Engineer: How does a small helical binder cover a site where greasy side chains lie among charged groups and exposed backbone? The target is a ketosteroid isomerase-like protein from Luteibacter, and the binder has 70 residues.

Target sequence: MLIVGTSAVAGECKDAASVVRAMFDAFNRHDAAAMVAAYAPDAELLSPDFCAPRRGHEDVRRTYQALFDDAPDIVDTIDEMVVQGDRVAVLFHSRGTAGGQPFEVPIAAFITVSDGLIVRDRSVFQPSPGACLP

Starting binder: SEIERNIKRLKRVIELTKDPEDKAEYEKILKGIEKNLEKAREFGGHAGAVYISAIYNGFDPVFRDFRRKQ

The predicted pose of the binder on its target:
């Protein structure tokens, strides 16, 4: 664990891997507020279904709260994680049930961490919609 | 889109299905798919991946069953 920046306060050093693992831990507790806290306020979110990047805490909060409400059995499992500096590549599966149908979706995410917060989260998944969803 | 085309195809499958138990099951699946699509359009990214995966998992067994019964 490393202390980020010039802070003299001991204890909380958040390398990129630790930030990402904390975000997944919050996800698996279904804690949307804790997930929001892992992201920078203006974090850029990219995904194949977005026609333009999305940004900010309100999008993160609304999205994950809806997901936890709709799929209360959802669990993420990290399959692989590669870390290089402030960049994390993670392959994971989300599993559960939504709208009466089971899902088991592989997701790959390239995450950039700055000052202990996620500033960019670019993901791909299968099956993909083929084109962005307006 | 492919999902919208597959919804039309599923509606056709339901129309052609004679067995009332199969028809009722396919109608239930369609309702779940339509709800998931509404959510996928509103909530994307990680949530979108979930809703889209659930949509495809709803289609696949119905289309396999219908094809085998032809």
């Amino acid at each position: 664990m490393l202390i980020v920046g010039t802070s003299a306060v001991a204890g909380e050093c958040k390398d990129a891997a630790s930030v990402v693992r904390a975000m997944f831990d919050a996800f698996n507790r279904h804690d949307a507020a804790a997930m929001v806290a892992a992201y920078a306020p203006d974090a850029e979110l990219l995904s194949p279904d977005f026609c333009a990047p999305r940004r900010g805490h309100e999008d993160v909060r609304r999205t994950y709260q809806a997901l936890f409400d709709d799929a209360p059995d959802i669990v993420d499992t990290i399959d692989e994680m590669v870390v290089q500096g402030d960049r994390v590549a993670v392959l994971f599966h989300s599993r559960g049930t939504a709208g009466g149908q089971p899902f088991e979706v592989p997701i790959a995410a390239f995450i950039t961490v700055s000052d202990g917060l996620i500033v960019r989260d670019r993901s791909v998944f299968q099956p993909s919609p083929g084109a962005c969803l307006p | 889109s492919e999902i919208e085309r597959n919804i039309k195809r599923l509606k056709r499958v339901i129309e052609l299905t004679k067995d009332p138990e199969d028809k009722a099951e396919y109608e239930k699946i369609l309702k779940g798919i339509e709800k998931n699509l509404e959510k996928a359009r509103e909530f994307g990214g990680h949530a979108g991946a979930v809703y889209i995966s659930a949509i495809y998992n709803g289609f696949d067994p119905v289309f396999r069953d219908f094809r085998r019964k032809q």

Analyst: It has to bury the greasy patches while giving partners to any polar groups it takes out of water. All structures and outcomes here are computed, with nothing measured in a lab.

Engineer: With the starting binder as the parent, what does the substitution Y51L do?

Analyst: Y51, in binder helix 3, lies against target D70 and hydrogen-bonds to it. Predicted binding is far weaker with leucine, which only grazes target A98. Binder E42 and V50 pick up contacts, but these apparently cannot replace the tyrosine's ring and hydroxyl.

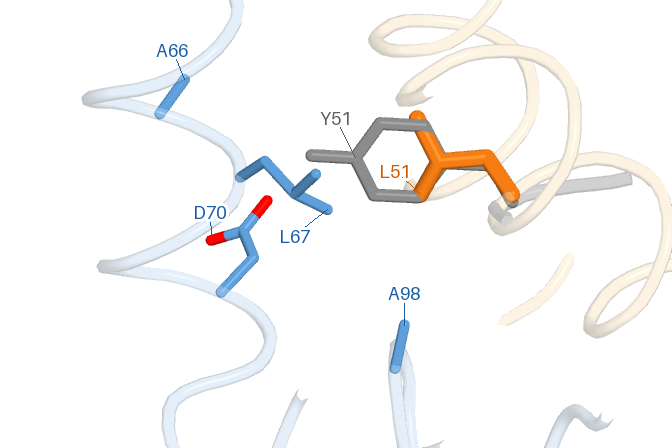
Y51L near target A66, L67, D70 and A98, with the old side chain gray, the new one orange and target residues blue. In every panel, a dashed line is a polar contact in that particular model; the text counts only contacts that most of the models share.

Engineer: What about F43M+I52S?

Analyst: F43 in helix 2 rests on target R62, T63 and A66, and I52 in helix 3 on target F125, P127 and P129. Predicted binding is essentially unchanged, and the parent stays. Methionine keeps only A66, and serine has no stable partner. New packing by binder Y51 and S53 may offset the losses.

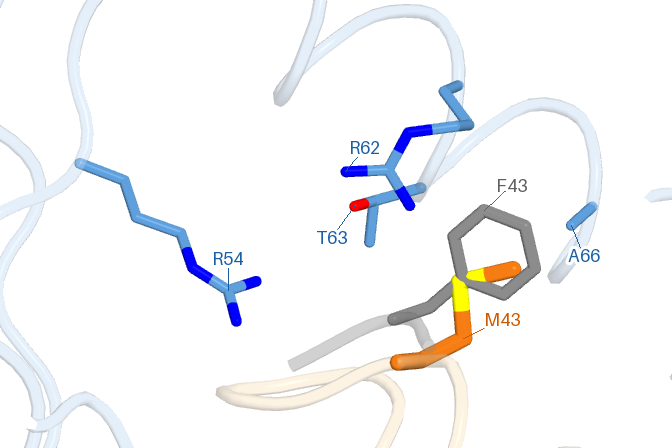
F43M beside target R54, R62, T63 and A66.

Engineer: How does A47N+Y51V fare?

Analyst: A47 in helix 3 touches target L67, while Y51 holds target D70. This mutant is a far poorer predicted binder and cannot be placed reliably on the target. Losing the tyrosine may be enough, as Y51L suggests, so the asparagine's share is unknown.

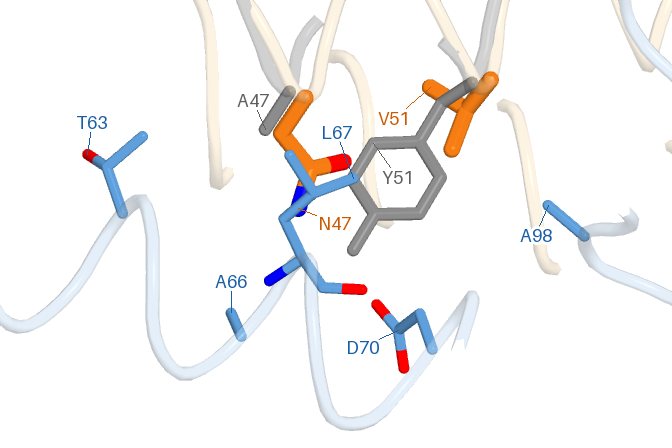
A47N+Y51V with target T63, A66, L67, D70 and A98.

Engineer: And F43L+A54V?

Analyst: F43 covers target R62, T63 and A66, and A54 in helix 3 meets target F103. Predicted binding is reduced. Leucine retains just A66, valine touches target Q101 as well as F103, and binder N36 and H46 each lose a hydrogen bond. The branched valine may nudge the binder out of position, though neither substitution is isolated.

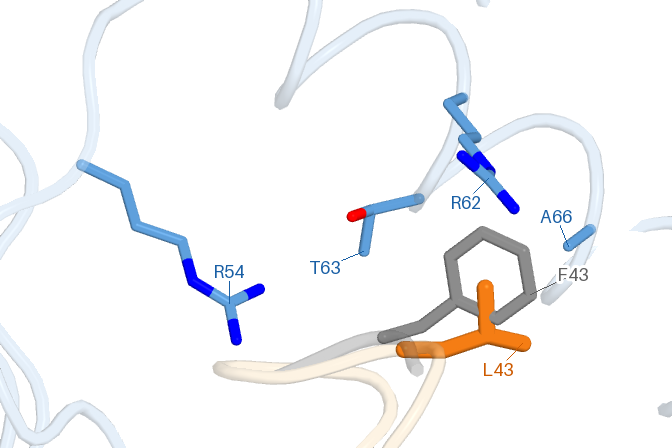
F43L beside target R54, R62, T63 and A66.

Engineer: What happens with G45Q+A49W?

Analyst: G45, in the loop before helix 3, hydrogen-bonds through its backbone to target D49. A49, in that helix, sits against target I107 and F125. The pair brings a large predicted loss, with no trustworthy bound arrangement. Tryptophan may be too big, or the loop may need glycine's backbone freedom.

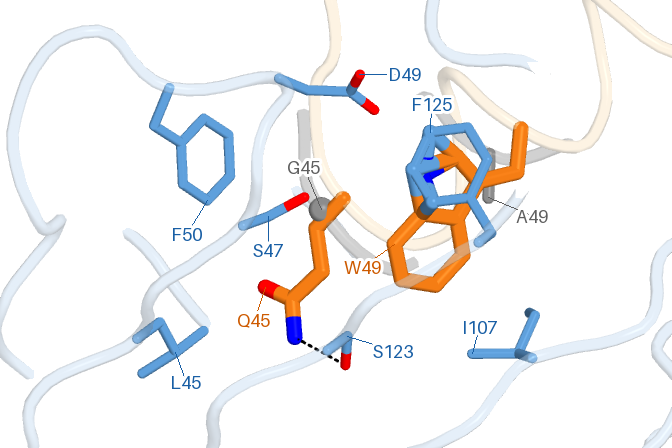
G45Q+A49W among target L45, S47, D49, F50, I107, S123 and F125.

Engineer: What does Y56E do?

Analyst: Y56 in helix 3 leans on target P127. The mutant scores far below the parent, and its placement is too uncertain to read contacts from. A short, negatively charged side chain is plausibly a poor cover for a proline ring.

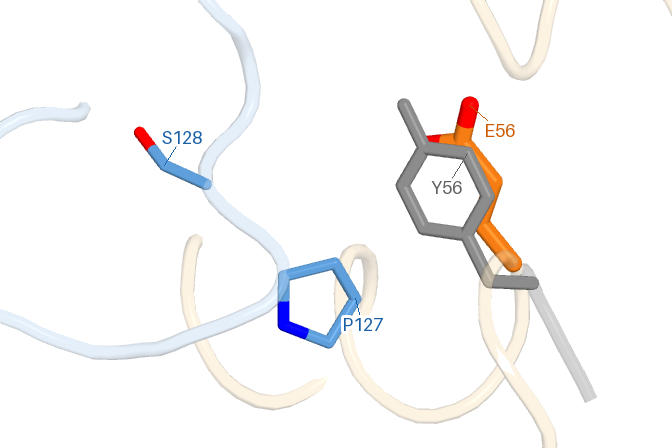
Y56E laid onto the parent's pose, near target P127 and S128.

Engineer: And N57S?

Analyst: N57 in helix 3 hydrogen-bonds to the backbone of target P102. Predicted binding is stronger, and this mutant becomes the parent. Serine makes the same bond, so the contacts do not explain the gain. Perhaps the shorter side chain gives up less freedom in forming it.

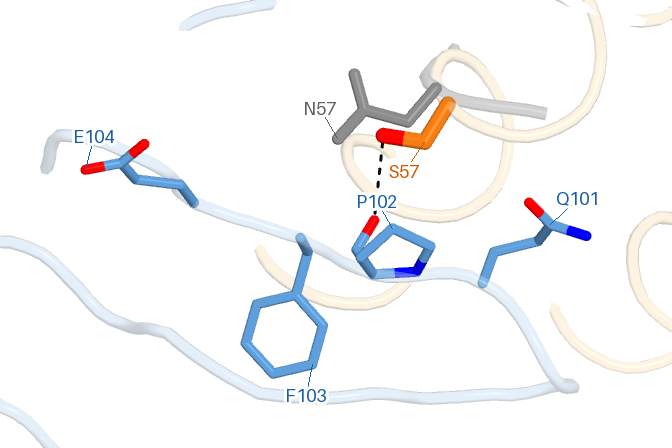
N57S beside target Q101, P102, F103 and E104.

Engineer: How about its neighbor, G58T?

Analyst: G58 in helix 3 just brushes target Q101. Threonine there causes a large predicted loss. It hydrogen-bonds to Q101, and binder I52 and Y56 gain contacts, but binder A54 leaves target F103. The added bulk may shift how the helix lies.

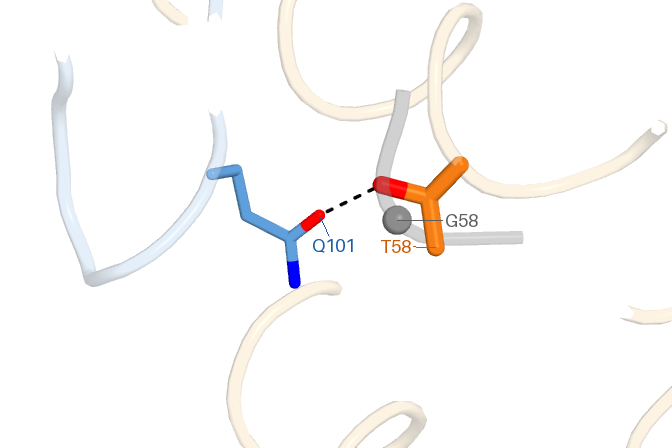
G58T next to target Q101.

Engineer: What comes of I29Q?

Analyst: I29 in helix 2 makes only glancing contact with target Q101 in this parent. Predicted binding is weaker, although the glutamine hydrogen-bonds to Q101. That bond may not repay the cost of shedding water, or isoleucine may support the binder's own fold.

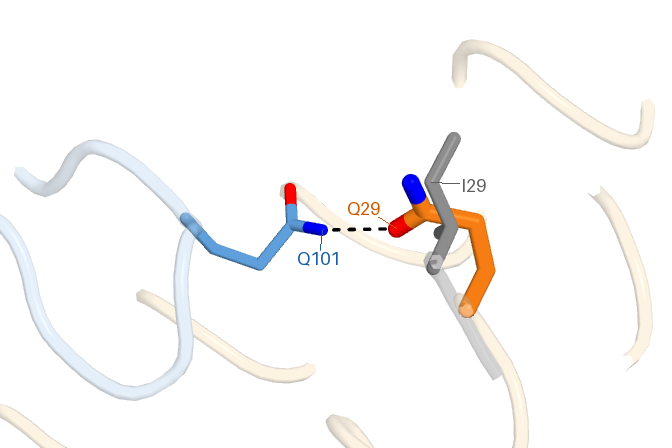
I29Q next to target Q101.

Engineer: What about H46K+Y56R?

Analyst: H46, at the start of helix 3, nestles against target F27, Y64, F92 and I107 and hydrogen-bonds to D76 and S94. Binder Y56 rests on target P127. Predicted binding is improved, and both substitutions join N57S in the parent.

Lysine lies along target I107, S123 and F125 and forms a salt bridge with D121. Arginine keeps the P127 contact, probably using its long hydrocarbon stem. Binder F43 also gains a backbone hydrogen bond to target R54. The salt bridge is an appealing explanation, but the credit belongs to the pair.

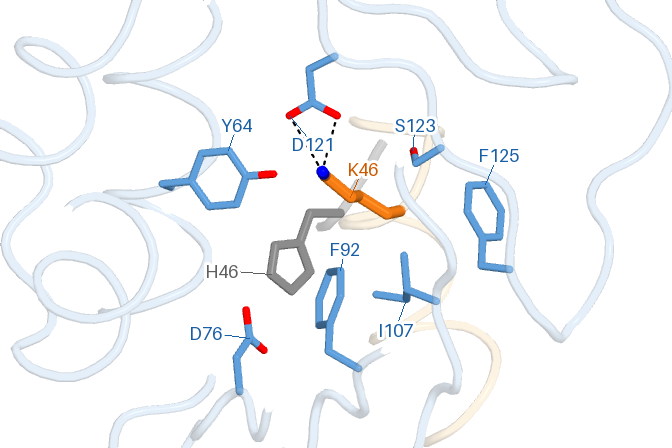
H46K among target Y64, D76, F92, I107, D121, S123 and F125.

Engineer: And D60E?

Analyst: D60 in helix 3 has no lasting contact with the target. The mutant scores about level with the parent and is not kept. Glutamate finds no partner either, and it carries the same charge, which likely explains the lack of effect.

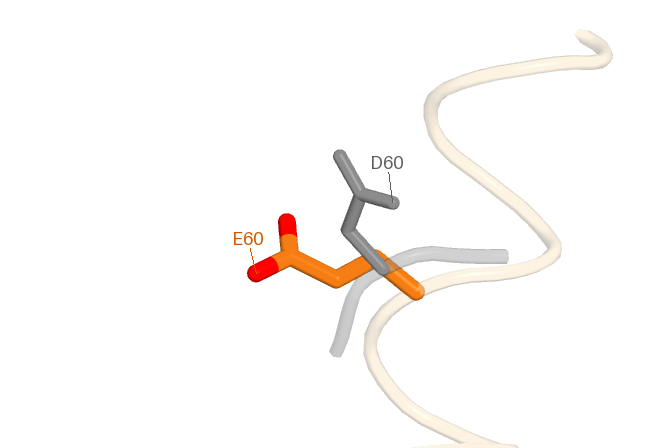
D60E, with no target residue close enough to be drawn.

Engineer: How does N36Y+V50M do?

Analyst: N36 in helix 2 hydrogen-bonds to the backbone of target A98, and V50 in helix 3 touches target L67 and F103. Predicted binding is greatly reduced. Tyrosine lies on A98 and bonds to the backbone of target G99 instead, while methionine keeps valine's partners and adds target S94. Both are larger and may crowd the fit, but either could be responsible.

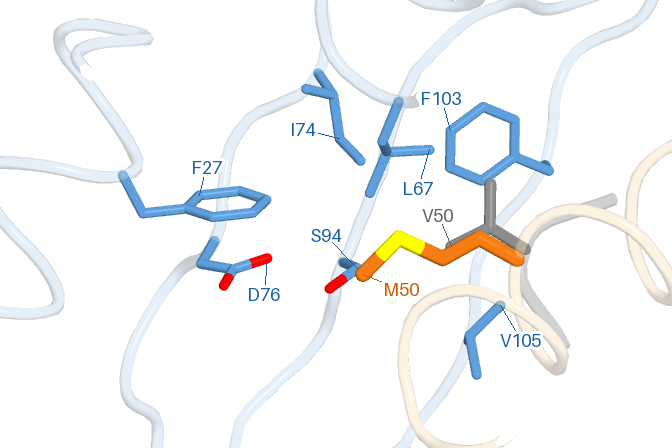
V50M among target F27, L67, I74, D76, S94, F103 and V105.

Engineer: What does A49F do by itself?

Analyst: In this parent A49 touches target F125. The mutant is a much poorer predicted binder. Phenylalanine reaches target V105 and I107 too, but binder K46 loses F125, and binder S53 loses target F103 and its bond to the E104 backbone. The ring probably props the helix away from the surface, which would also fit the earlier mutant containing A49W.

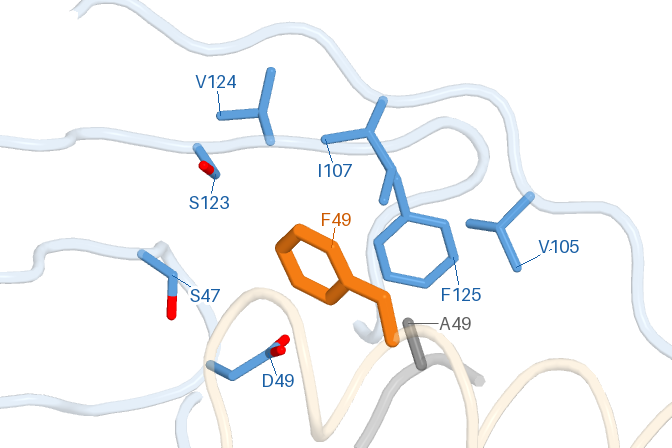
A49F among target S47, D49, V105, I107, S123, V124 and F125.

Engineer: And P61S?

Analyst: P61 in helix 3 has no consistent partner on the target. Serine gives a predicted gain and is carried into the parent. It only skims target Q101, while binder E42 loses its salt bridge to target R62 and binder A54 loses target F103, so the contacts do not account for the result. Proline lacks the backbone NH that a helix uses for hydrogen bonding, and replacing it may steady helix 3.

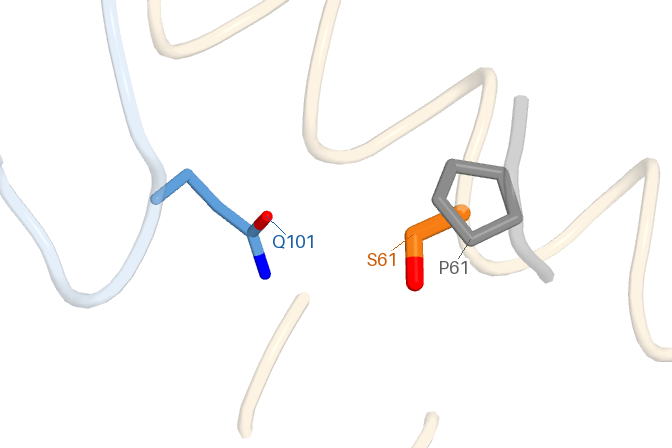
P61S near target Q101.

Engineer: What happens with F43H?

Analyst: F43 now rests on target T63 and A66, with its backbone bonded to target R54. The mutant scores below the parent. Histidine keeps all those contacts, so they offer no explanation. Its polarity may suit this patch less well than phenylalanine or methionine does.

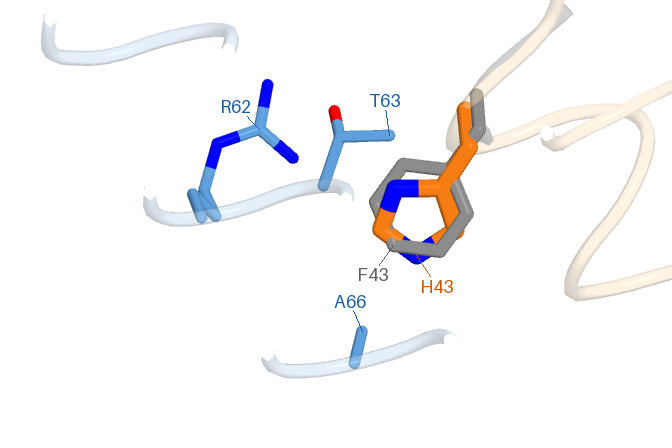
F43H beside target R62, T63 and A66.

Engineer: How about I29G+A54T?

Analyst: I29 grazes target Q101, and A54 now sits against target A98 and Q101. Predicted binding is far weaker. Glycine has no stable contact, threonine meets target F103 instead, and binder N36 loses its bond to the A98 backbone. That bond also disappears in the mutant containing A54V, hinting that branching at 54 disturbs the fit. Glycine may loosen helix 2 as well, and the effects cannot be separated.

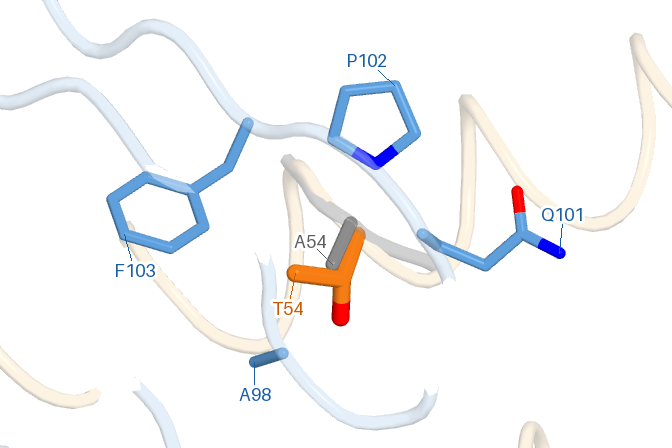
A54T beside target A98, Q101, P102 and F103.

Engineer: And I52V+G58A?

Analyst: I52 touches target P127, and G58 lightly meets target Q101. The result is a predicted loss. Valine contacts target P127 and P129, and the new alanine presses on Q101, which binder A54 no longer touches. As with G58T, a side chain at 58 may displace A54, though the valine could contribute.

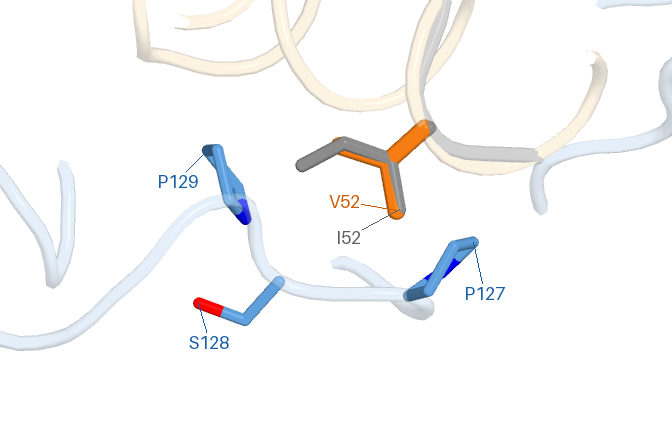
I52V beside target P127, S128 and P129.

Engineer: Which design comes out best overall?

Analyst: The one carrying H46K+Y56R+N57S+P61S. Its predicted binding is far stronger than that of the starting binder, and its interface is modelled with confidence.

Final binder: SEIERNIKRLKRVIELTKDPEDKAEYEKILKGIEKNLEKAREFGGKAGAVYISAIRSGFDSVFRDFRRKQ

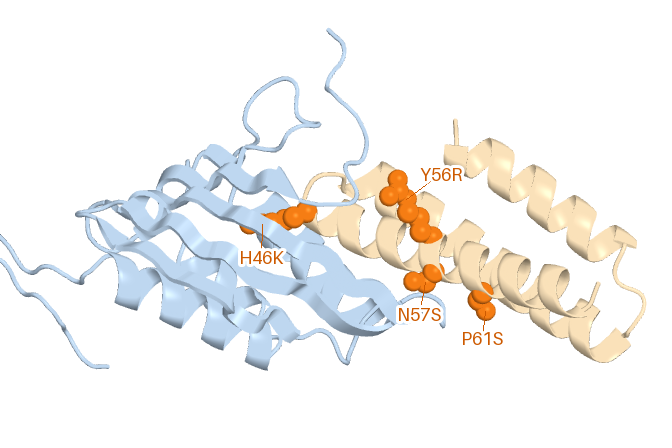
The whole final complex, with the target pale blue, the binder pale orange and the side chains that differ from the start as orange spheres.

Engineer: So what does this target want from a binder?

Analyst: The predictions favor a closely seated helix 3. On the binder, Y51 offers a ring and a hydroxyl to target L67 and D70, and a compact V50 meets target L67 and F103. Serines at 53 and 57 bond to the target backbone at E104 and P102. Long, positively charged side chains at 46 and 56 are favored as a pair, with lysine reaching target D121 and arginine covering target P127. Serine is preferred to proline at 61.

Outside that helix, binder N36 bonds to the backbone of target A98, binder K39 pairs with target D70, and the backbone of binder G45 bonds to target D49. Position 43 suits phenylalanine, although methionine is tolerated alongside serine at 52.

The predictions argue against aliphatic replacements for Y51, glutamate at 56, histidine at 43 and glutamine at 29. They also favor keeping A49 and G58 small, and probably A54, whose replacements appear only in pairs. At those positions, a larger side chain tends to gain contacts of its own while other binder residues lose theirs.